The target is the fructose-specific IIA component of a Liquorilactobacillus phosphotransferase system, the bacterial machinery that couples sugar uptake to phosphorylation. The chain used here may be one domain of that protein.

Target sequence: MDPLLVRLNLNVSSREEVIEELAALYYEKGIVTNKQKYIAAVNQRESDGTTGIGDGIAIPHGKSSVVSKAAVAVASTANPIDWNALDDKPVKYIFLLAVPEKSDNTHLELLSELAGTLMDDDVREKLKKVTNVLDLEKIFESEVK

Starting binder, a 63-residue minibinder: MDRRFRLALRILIPIMKRALRRIIREKKSSAESRRARREMFRILKDIAQDLSDEEAERILDNA

Structure prediction before any mutation:
Amino acid sequence: MDPLLVRLNLNVSSREEVIEELAALYYEKGIVTNKQKYIAAVNQRESDGTTGIGDGIAIPHGKSSVVSKAAVAVASTANPIDWNALDDKPVKYIFLLAVPEKSDNTHLELLSELAGTLMDDDVREKLKKVTNVLDLEKIFESEVK
Amino acid sequence: MDRRFRLALRILIPIMKRALRRIIREKKSSAESRRARREMFRILKDIAQDLSDEEAERILDNA
């Protein structure tokens, strides 16, 4: 099982710095084959509309041919980051999603499950208490079931 | 699809729905609420690419 890609308590001051940190991790792990092209895709998507969904959370993402496989990287920041979020509040938790441009994988089973399935009301509160990678893995593992 | 990506979607979609519900409750105009819903729809379609427009709308209708 691949480890969760995580950077906690990042000492950064901007959205661009968060994305650079996580994109570098994607490059190191072979998730993206060209860091700068991936970052450009993420920035282009962000310019189309904010990914700061509220409650201190952002889900920036980039669809690009340089993405080798779908992936998620998670960050928390030491200081709140301006993300032009929908609730007009800063962000502290970032889920950077790498999306392949051409995928032969179907997501139908997962998407049907999500369209009609159970919602976990307290995951956001658990994220606020995370201090290490193992805590995040526990949250993710509890949601698999 | 990567197991971690699938797991992330299972976590993020409920978070998005709850955040949308809060924004709708707290915004003073229907225009602001429609904007928030539109942005969440776009995010959902981007990250869950196989989702039809109707399925995405249904997910958000429960917000």
């Amino acid at each position: 099982m691949d480890p969760l890609l995580v950077r906690l308590n990042l000492n950064v001051s901007s959205r661009e710095e968060v994305i650079e940190e996580l994109a570098a991790l994607y490059y190191e792990k072979g998730i993206v084959t060209n860091k700068q092209k991936y970052i450009a895709a993420v920035n282009q998507r962000e310019s189309d509309g904010t990914t700061g969904i509220g409650d201190g959370i952002a889900i920036p993402h980039g669809k690009s041919s340089v993405v080798s496989k779908a992936a998620v990287a998670v960050a928390s920041t030491a200081n709140p980051i301006d993300w032009n979020a929908l609730d007009d509040k800063p962000v502290k938790y970032i889920f950077l999603l790498a999306v392949p441009e051409k995928s032969d994988n179907t997501h139908l089973e997962l998407l049907s499950e999500l369209a009609g399935t159970l919602m976990d009301d307290d995951v956001r509160e658990k994220l606020k208490k995370v201090t290490n990678v193992l805590d995040l893995e526990k949250i993710f593992e509890s949601e698999v079931k | 699809m990567d197991r971690r990506f699938r797991l992330a979607l299972r976590i993020l979609i409920p978070i998005m729905k709850r955040a949308l519900r809060r924004i709708i409750r707290e915004k003073k105009s229907s225009a602001e609420s429609r904007r928030a819903r539109r942005e969440m729809f776009r995010i959902l379609k981007d990250i869950a690419q196989d989702l039809s427009d109707e399925e995405a709308e249904r997910i958000l209708d429960n917000a």

The site spans strands, loops and helices. The binder's first helix lies along a largely hydrophobic stretch of the target that includes L4, A70, V72, F95, L97, I59 and F140, and reaches D55 and D121. Its second helix crosses target R45, H61 and L86, and the following loop approaches target V99 and H107. Every structure and outcome here is computed, and none has been checked by experiment. Each round mutates the incumbent, the best design so far.

Round 1 combines R6→L, A36→W and I59→F, and with these in place the binder is predicted to bind far worse. Binder R6 and I59 had no steady contact with the target, and A36 only grazed target L86. The mutant has no reliable pose, so contacts cannot explain the loss or assign it to one mutation. The starting design stays.

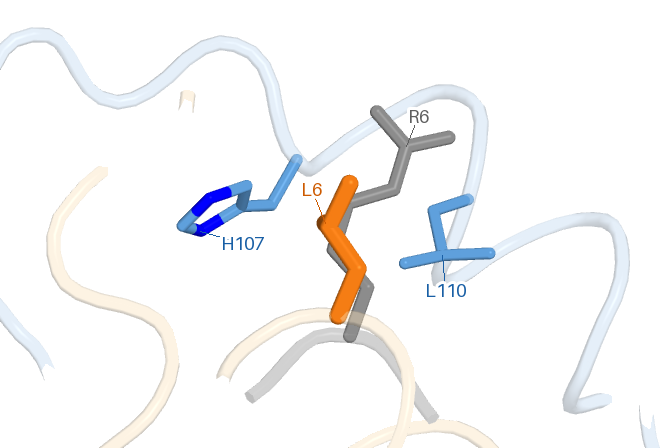
R6→L near target H107 and L110, with the old side chain gray, the new one orange and target residues blue. These views use one predicted model apiece and draw its polar contacts as dashes; the description keeps to bonds found in a majority of the models.

In round 2, L51→I leaves an equally good predicted binder. The leucine, in the loop after the second helix, made no lasting contact, whereas isoleucine rests against target L108 and L111. That new hydrophobic contact brings no apparent advantage, and the mutation is not kept.

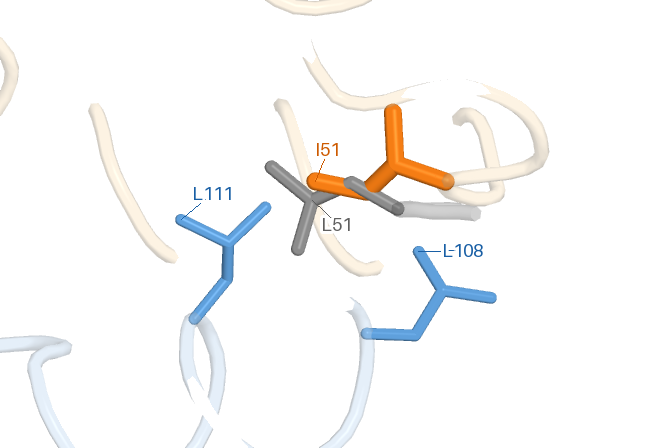
L51→I with target L108 and L111.

Round 3 tests E39→N with D46→W, and the computed verdict is severely detrimental. On the binder's second helix, E39 lay against target L86, while D46 formed a salt bridge with target R45 and a hydrogen bond to H61. No trustworthy pose remains. Replacing that carboxylate with a bulky, uncharged ring is a plausible cause, though E39→N could also contribute. Both are dropped.

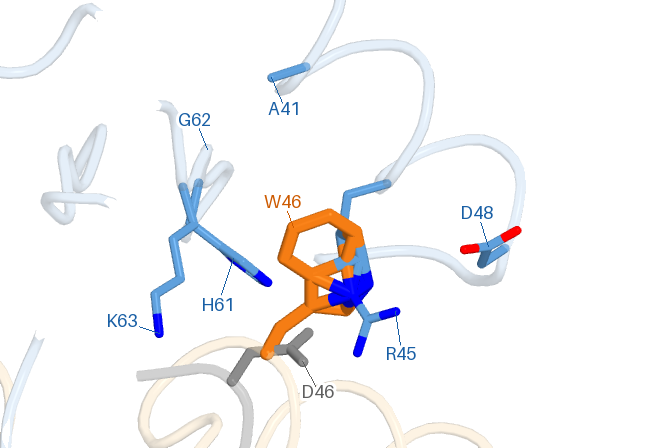
D46→W among target R45, D48, H61 and K63.

With L12→M in round 4, the binder is expected to bind worse. Methionine meets the same target residues as leucine, I59, F95 and L97, but binder I47 loses target H61 and binder Q49 loses target V99. A longer, flexible chain in this hydrophobic patch may disturb how the rest of the binder sits. Leucine stays.

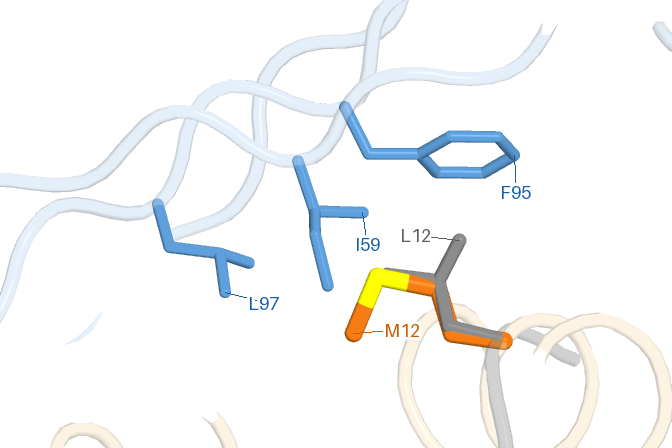
L12→M against target I59, F95 and L97.

Round 5 tries L12→I, which leaves predicted binding about as strong as before. Isoleucine also reaches target I59, F95 and L97, although binder M16 loses touch with target I59. Taken with the methionine result, this suggests that the patch suits a compact, branched side chain. The incumbent is unchanged.

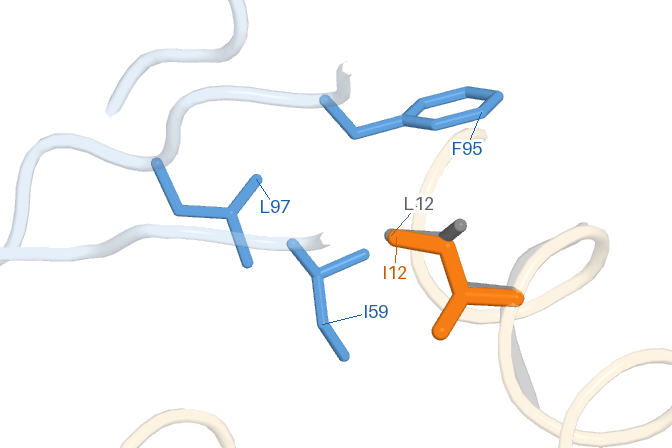
L12→I against target I59, F95 and L97.

Round 6 pairs F5→W with I11→V, and the modelled effect is negligible. Tryptophan keeps the phenylalanine's contacts with target A70, A71 and L97 and adds V72, A98 and V99. The shorter valine gives up target F140 and E143 and only brushes V123 and L127. The mutations might offset each other, or neither may matter much. The pair is not adopted.

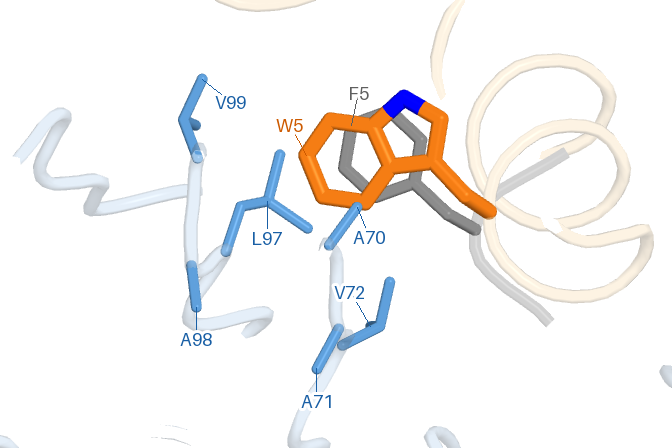
F5→W beside target A70, A71, V72, L97 and V99.

With L9→S and R18→F in round 7, predicted binding is much worse. Binder L9 had no steady target contact, and serine scarcely reaches target L111 and L114. Binder R18 formed a salt bridge with target D121, which phenylalanine trades for contact with R124. Binder F5, I47 and Q49 also lose contacts. The missing charge pair may matter, but so may putting serine, a poorer helix former, in the first helix. Neither is kept.

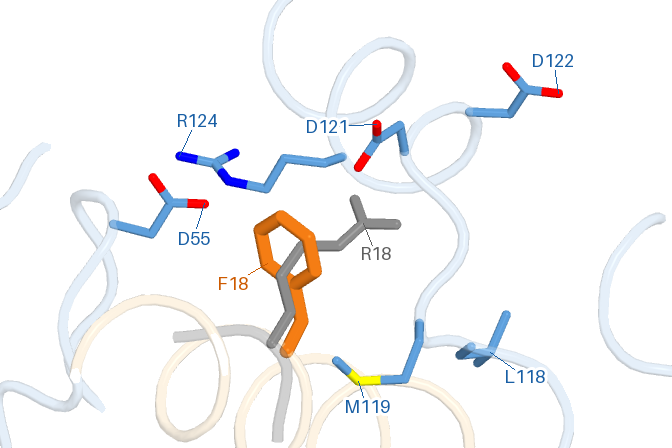
R18→F near target M119, D121 and R124.

In round 8, R4→M with I11→V makes a stronger predicted binder. Arginine hydrogen-bonded to the backbone of target D2 and touched L4. Methionine gives up that bond but lies against both target L4 and F140, a sensible match for a nonpolar chain. Valine this time retains target F140 and E143 and adds V123. Neither mutation is tested alone, so they share the credit, and both enter the incumbent.

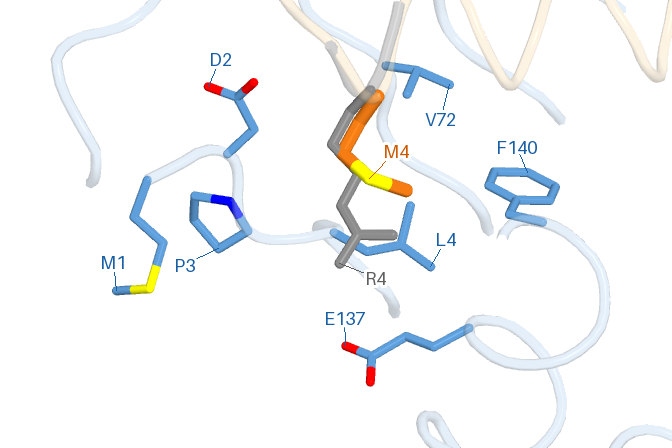
R4→M near target D2, L4 and F140.

Round 9 tests I15→M, and the computed verdict is neutral. Both side chains sit against target I57, while binder I43 loses its contact with target I59. This first-helix position seems to accept either hydrophobic shape, and isoleucine stays.

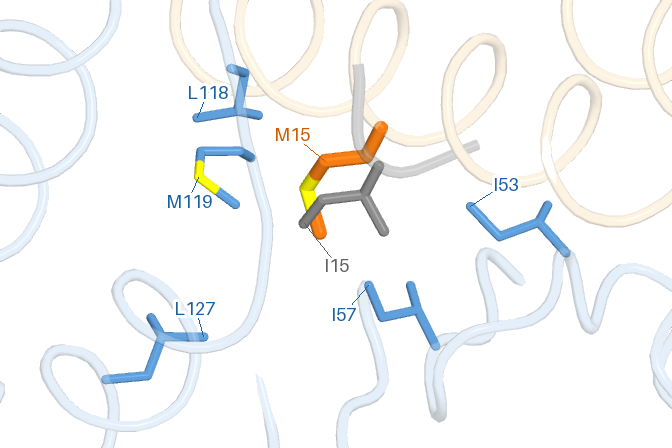
I15→M near target I53, I57 and M119.

With A8→I in round 10, the binder is expected to bind far worse. Isoleucine touches target V72 and F140, just as alanine does in the incumbent. Further off, binder I47 loses target H61 and binder Q49 picks up target K63. My inference is that the helix runs close to the target here, so extra bulk shifts it without finding new partners. Alanine is retained.

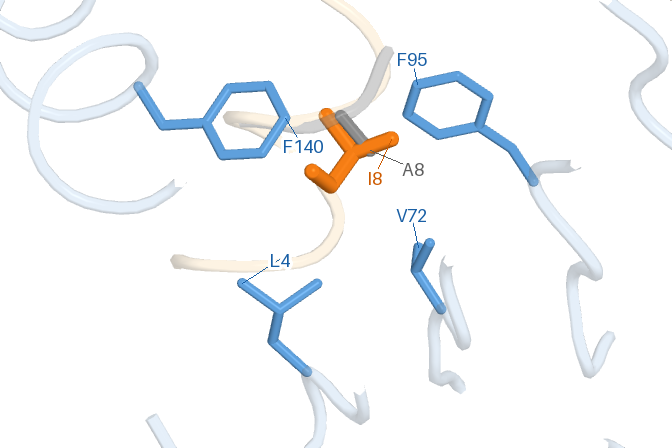
A8→I among target L4, V72, F95 and F140.

Round 11 brings F5→W, P14→N and I23→V, which together leave a weaker predicted binder. Tryptophan finds only the phenylalanine's partners, target A70, A71 and L97. Asparagine loses the proline's contact with target M119 and hardly reaches L118, and valine loses the isoleucine's hold on target L86 and D87. Any of these could contribute, and the set is discarded.

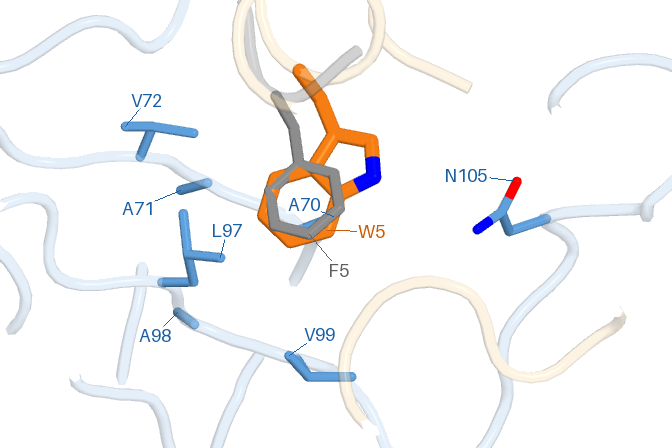
F5→W near target A70, A71 and L97.

Round 12 takes P14→N alone, and the modelled effect is inconsequential. Asparagine settles against target L118 instead of M119, while binder L12 gains target L97 and binder I15 gains target I53. The proline seems dispensable, which points to the other mutations for the loss in round 11. With no gain, the incumbent stands.

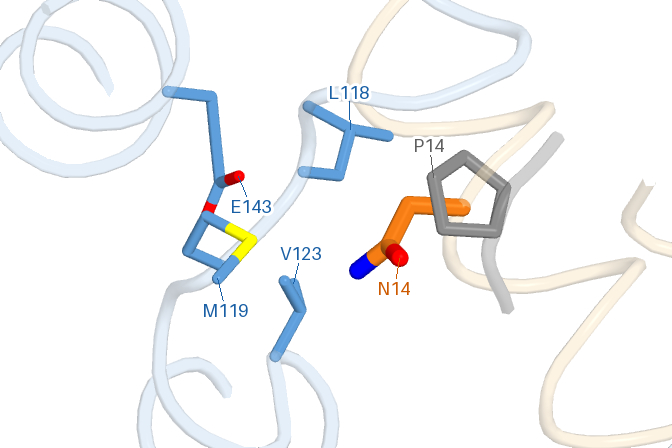
P14→N near target L118 and M119.

With F5→W alone in round 13, predicted binding is worse. The larger ring keeps target A70, A71 and L97, adds V72 and even hydrogen-bonds to H107, while binder I43 loses target I59. The added contacts do not explain the decline, though the ring may be awkward to accommodate. Round 6 was neutral with tryptophan, so its cost appears to depend on the surrounding sequence. Phenylalanine stays.

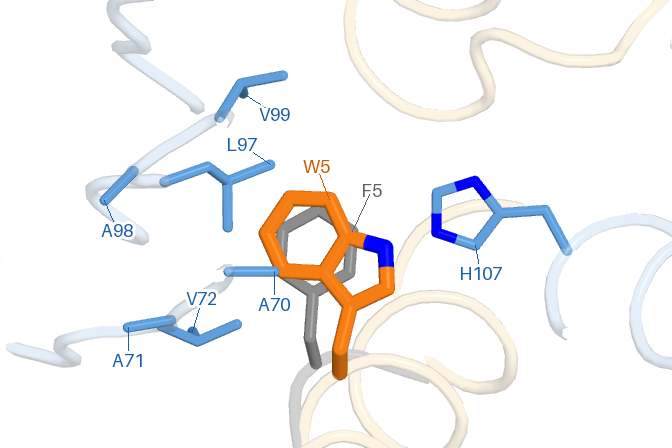
F5→W with target A70, A71, V72, L97 and H107.

In round 14, F5→W with A8→I gives a weaker predicted binder. Tryptophan adds target V99 to the usual partners, and isoleucine again meets target V72 and F140. The loss is smaller than with A8→I alone, so the effects do not simply add, and the contacts do not show why. Both are rejected.

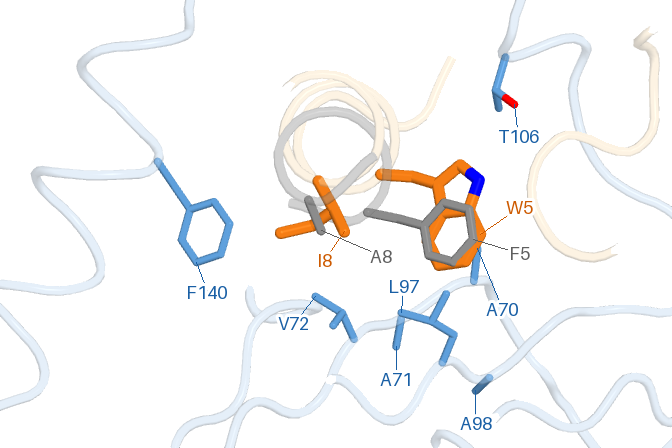
F5→W and A8→I near target A70, V72, L97 and F140.

Round 15 tests A19→I, and the computed verdict is beneficial. Alanine, further along the first helix, barely reached target I53 and D55, whereas isoleucine rests against I53, G54 and D55. It probably fills a gap beside this target loop, whereas the alanine at position 8 was already in contact. The gain comes even though binder I15 loses target I57, binder I23 loses target D87 and binder K27 loses its salt bridge with target D88. Isoleucine is carried forward.

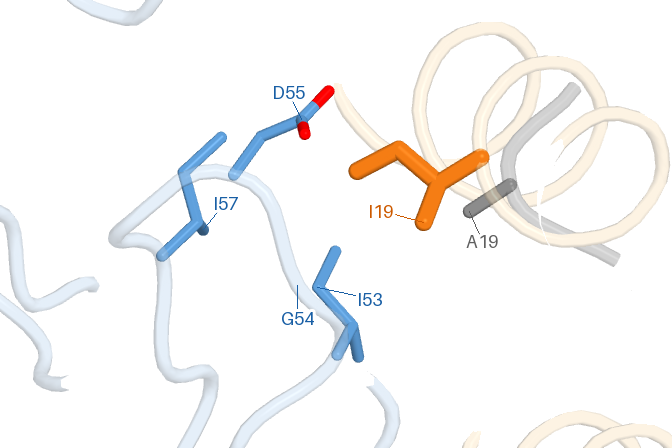
A19→I beside target I53, G54, D55 and I57.

With L7→M, K17→V and R22→K in round 16, the binder is predicted to bind better. Leucine touched target E143, while methionine extends along target F140, E141 and V144, plausibly a better setting for a nonpolar chain. Neither residue at position 17 has a steady contact. Lysine keeps the arginine's salt bridge with target D55 but not the one with D87. Binder R18 also gains target D120, and binder D50 gains a hydrogen bond to the backbone of target N105. The mutations cannot be credited separately, and all three join the incumbent.

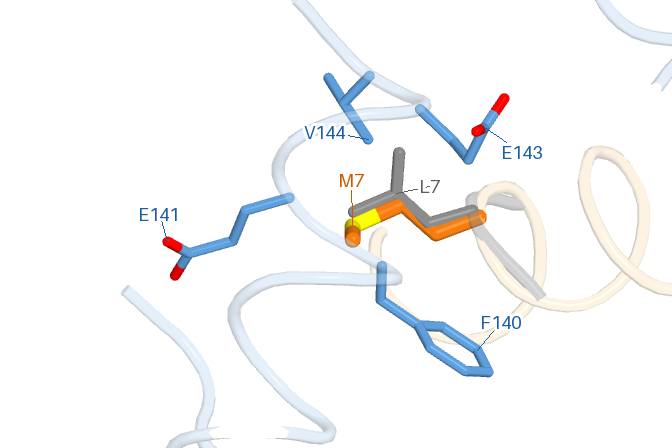
L7→M along target F140, E141, E143 and V144.

In round 17, R42→G leaves predicted binding about the same. This second-helix arginine hydrogen-bonded to the backbone of target D48 but also lay against the like-charged target R45. Glycine removes both the bond and the repulsion, which may roughly cancel. The incumbent keeps arginine.

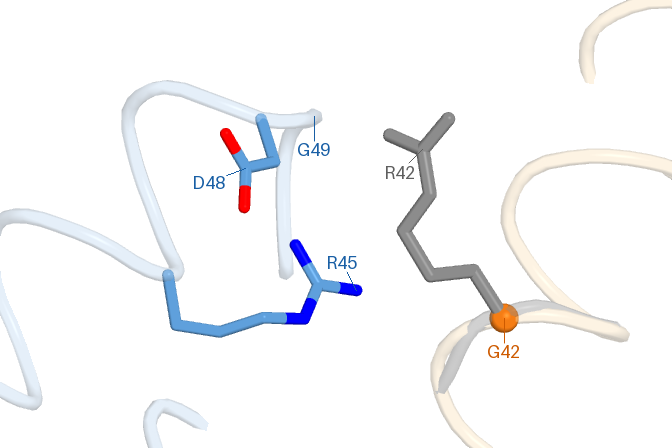
R42→G near target R45, D48 and G49.

Round 18 combines M4→A, D50→L and E55→G, and the modelled effect is strongly detrimental. Alanine only skims target L4, where methionine contacted both D2 and L4. Leucine touches target V99 but cannot make the aspartate's hydrogen bonds to target S103 and the N105 backbone. Glycine loses a faint contact with target L108 and may loosen the binder's third helix. The pose shifts, and binder I47 and Q49 lose contacts too. No single cause can be isolated, and none of the mutations is kept.

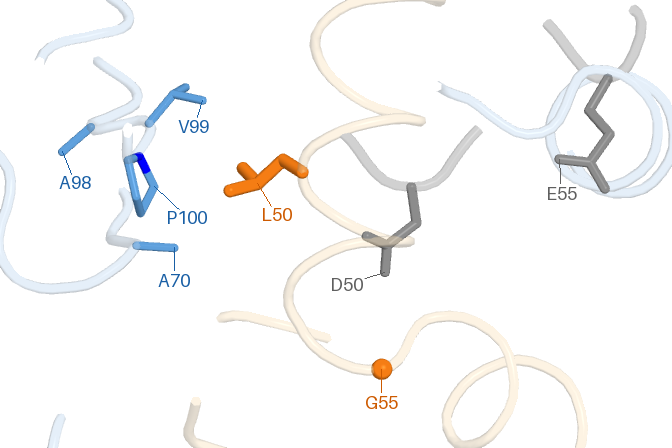
D50→L and E55→G, with the old binder laid onto the new pose, and target A70, A98, V99 and P100.

With F5→W, E39→Q and R42→N in round 19, the binder is expected to bind worse. Tryptophan again adds target V99. Glutamine keeps target L86 but loses G49, and asparagine gives up the hydrogen bond to target D48 and hardly meets R45. Given round 13, tryptophan is a reasonable suspect, though the others may share the blame. The incumbent stays.

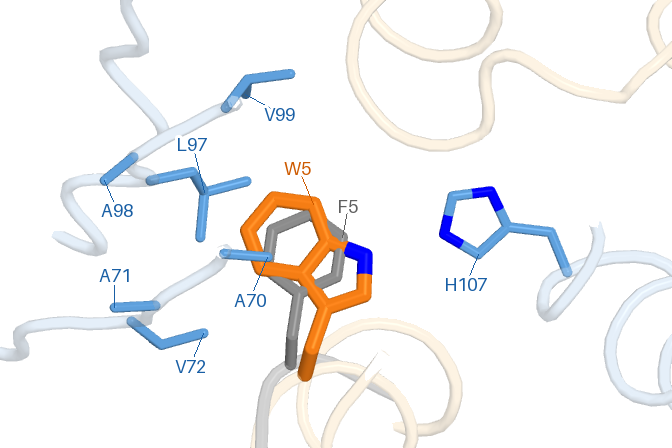
F5→W near target A70, A71, L97 and V99.

The best design is therefore the one from round 16, carrying R4→M, L7→M, I11→V, K17→V, A19→I and R22→K, all in the first helix. It is predicted to bind far better than the starting design, and its interface is modelled with confidence.

Final binder: MDRMFRMALRVLIPIMVRILRKIIREKKSSAESRRARREMFRILKDIAQDLSDEEAERILDNA

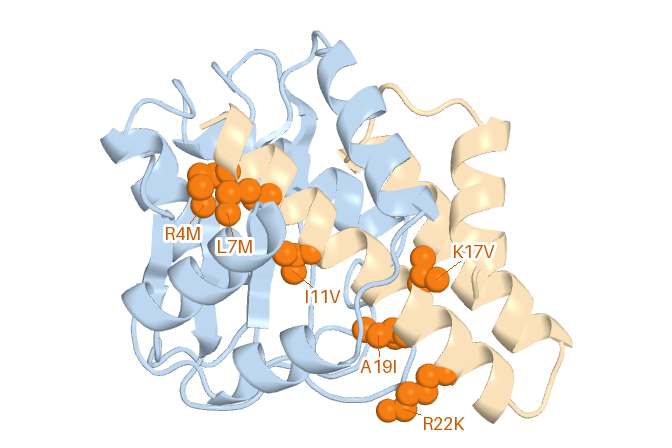
The final complex, with the target pale blue, the binder pale orange and the side chains that differ from the start as orange spheres.

For this target, the predictions favor a first helix with hydrophobic side chains sized to their positions. That means phenylalanine at binder position 5 against target A70, A71 and L97, alanine at 8 against target V72, leucine or isoleucine at 12 against target I59 and F95, and isoleucine at 19 against the target's I53–D55 loop. Methionines at 4 and 7 and valine at 11 suit the surface around target L4, F140 and E143, though their support comes only from combined mutations.

Around that core, the models favor keeping polar partners: binder R18 for target D121, a basic residue at 22 for target D55, binder D46 for target R45 and H61, and binder D50 for target S103 and N105. These roles, too, are inferred from grouped changes. Binder positions 14, 15, 42 and 51 tolerate the single substitutions tried. The predictions argue against tryptophan at 5, isoleucine at 8, methionine at 12 and, less certainly, hydrophobic replacements at 18, 46 and 50. They favor added bulk where there seems to be room for it, and extra contacts alone are a poor guide to predicted binding.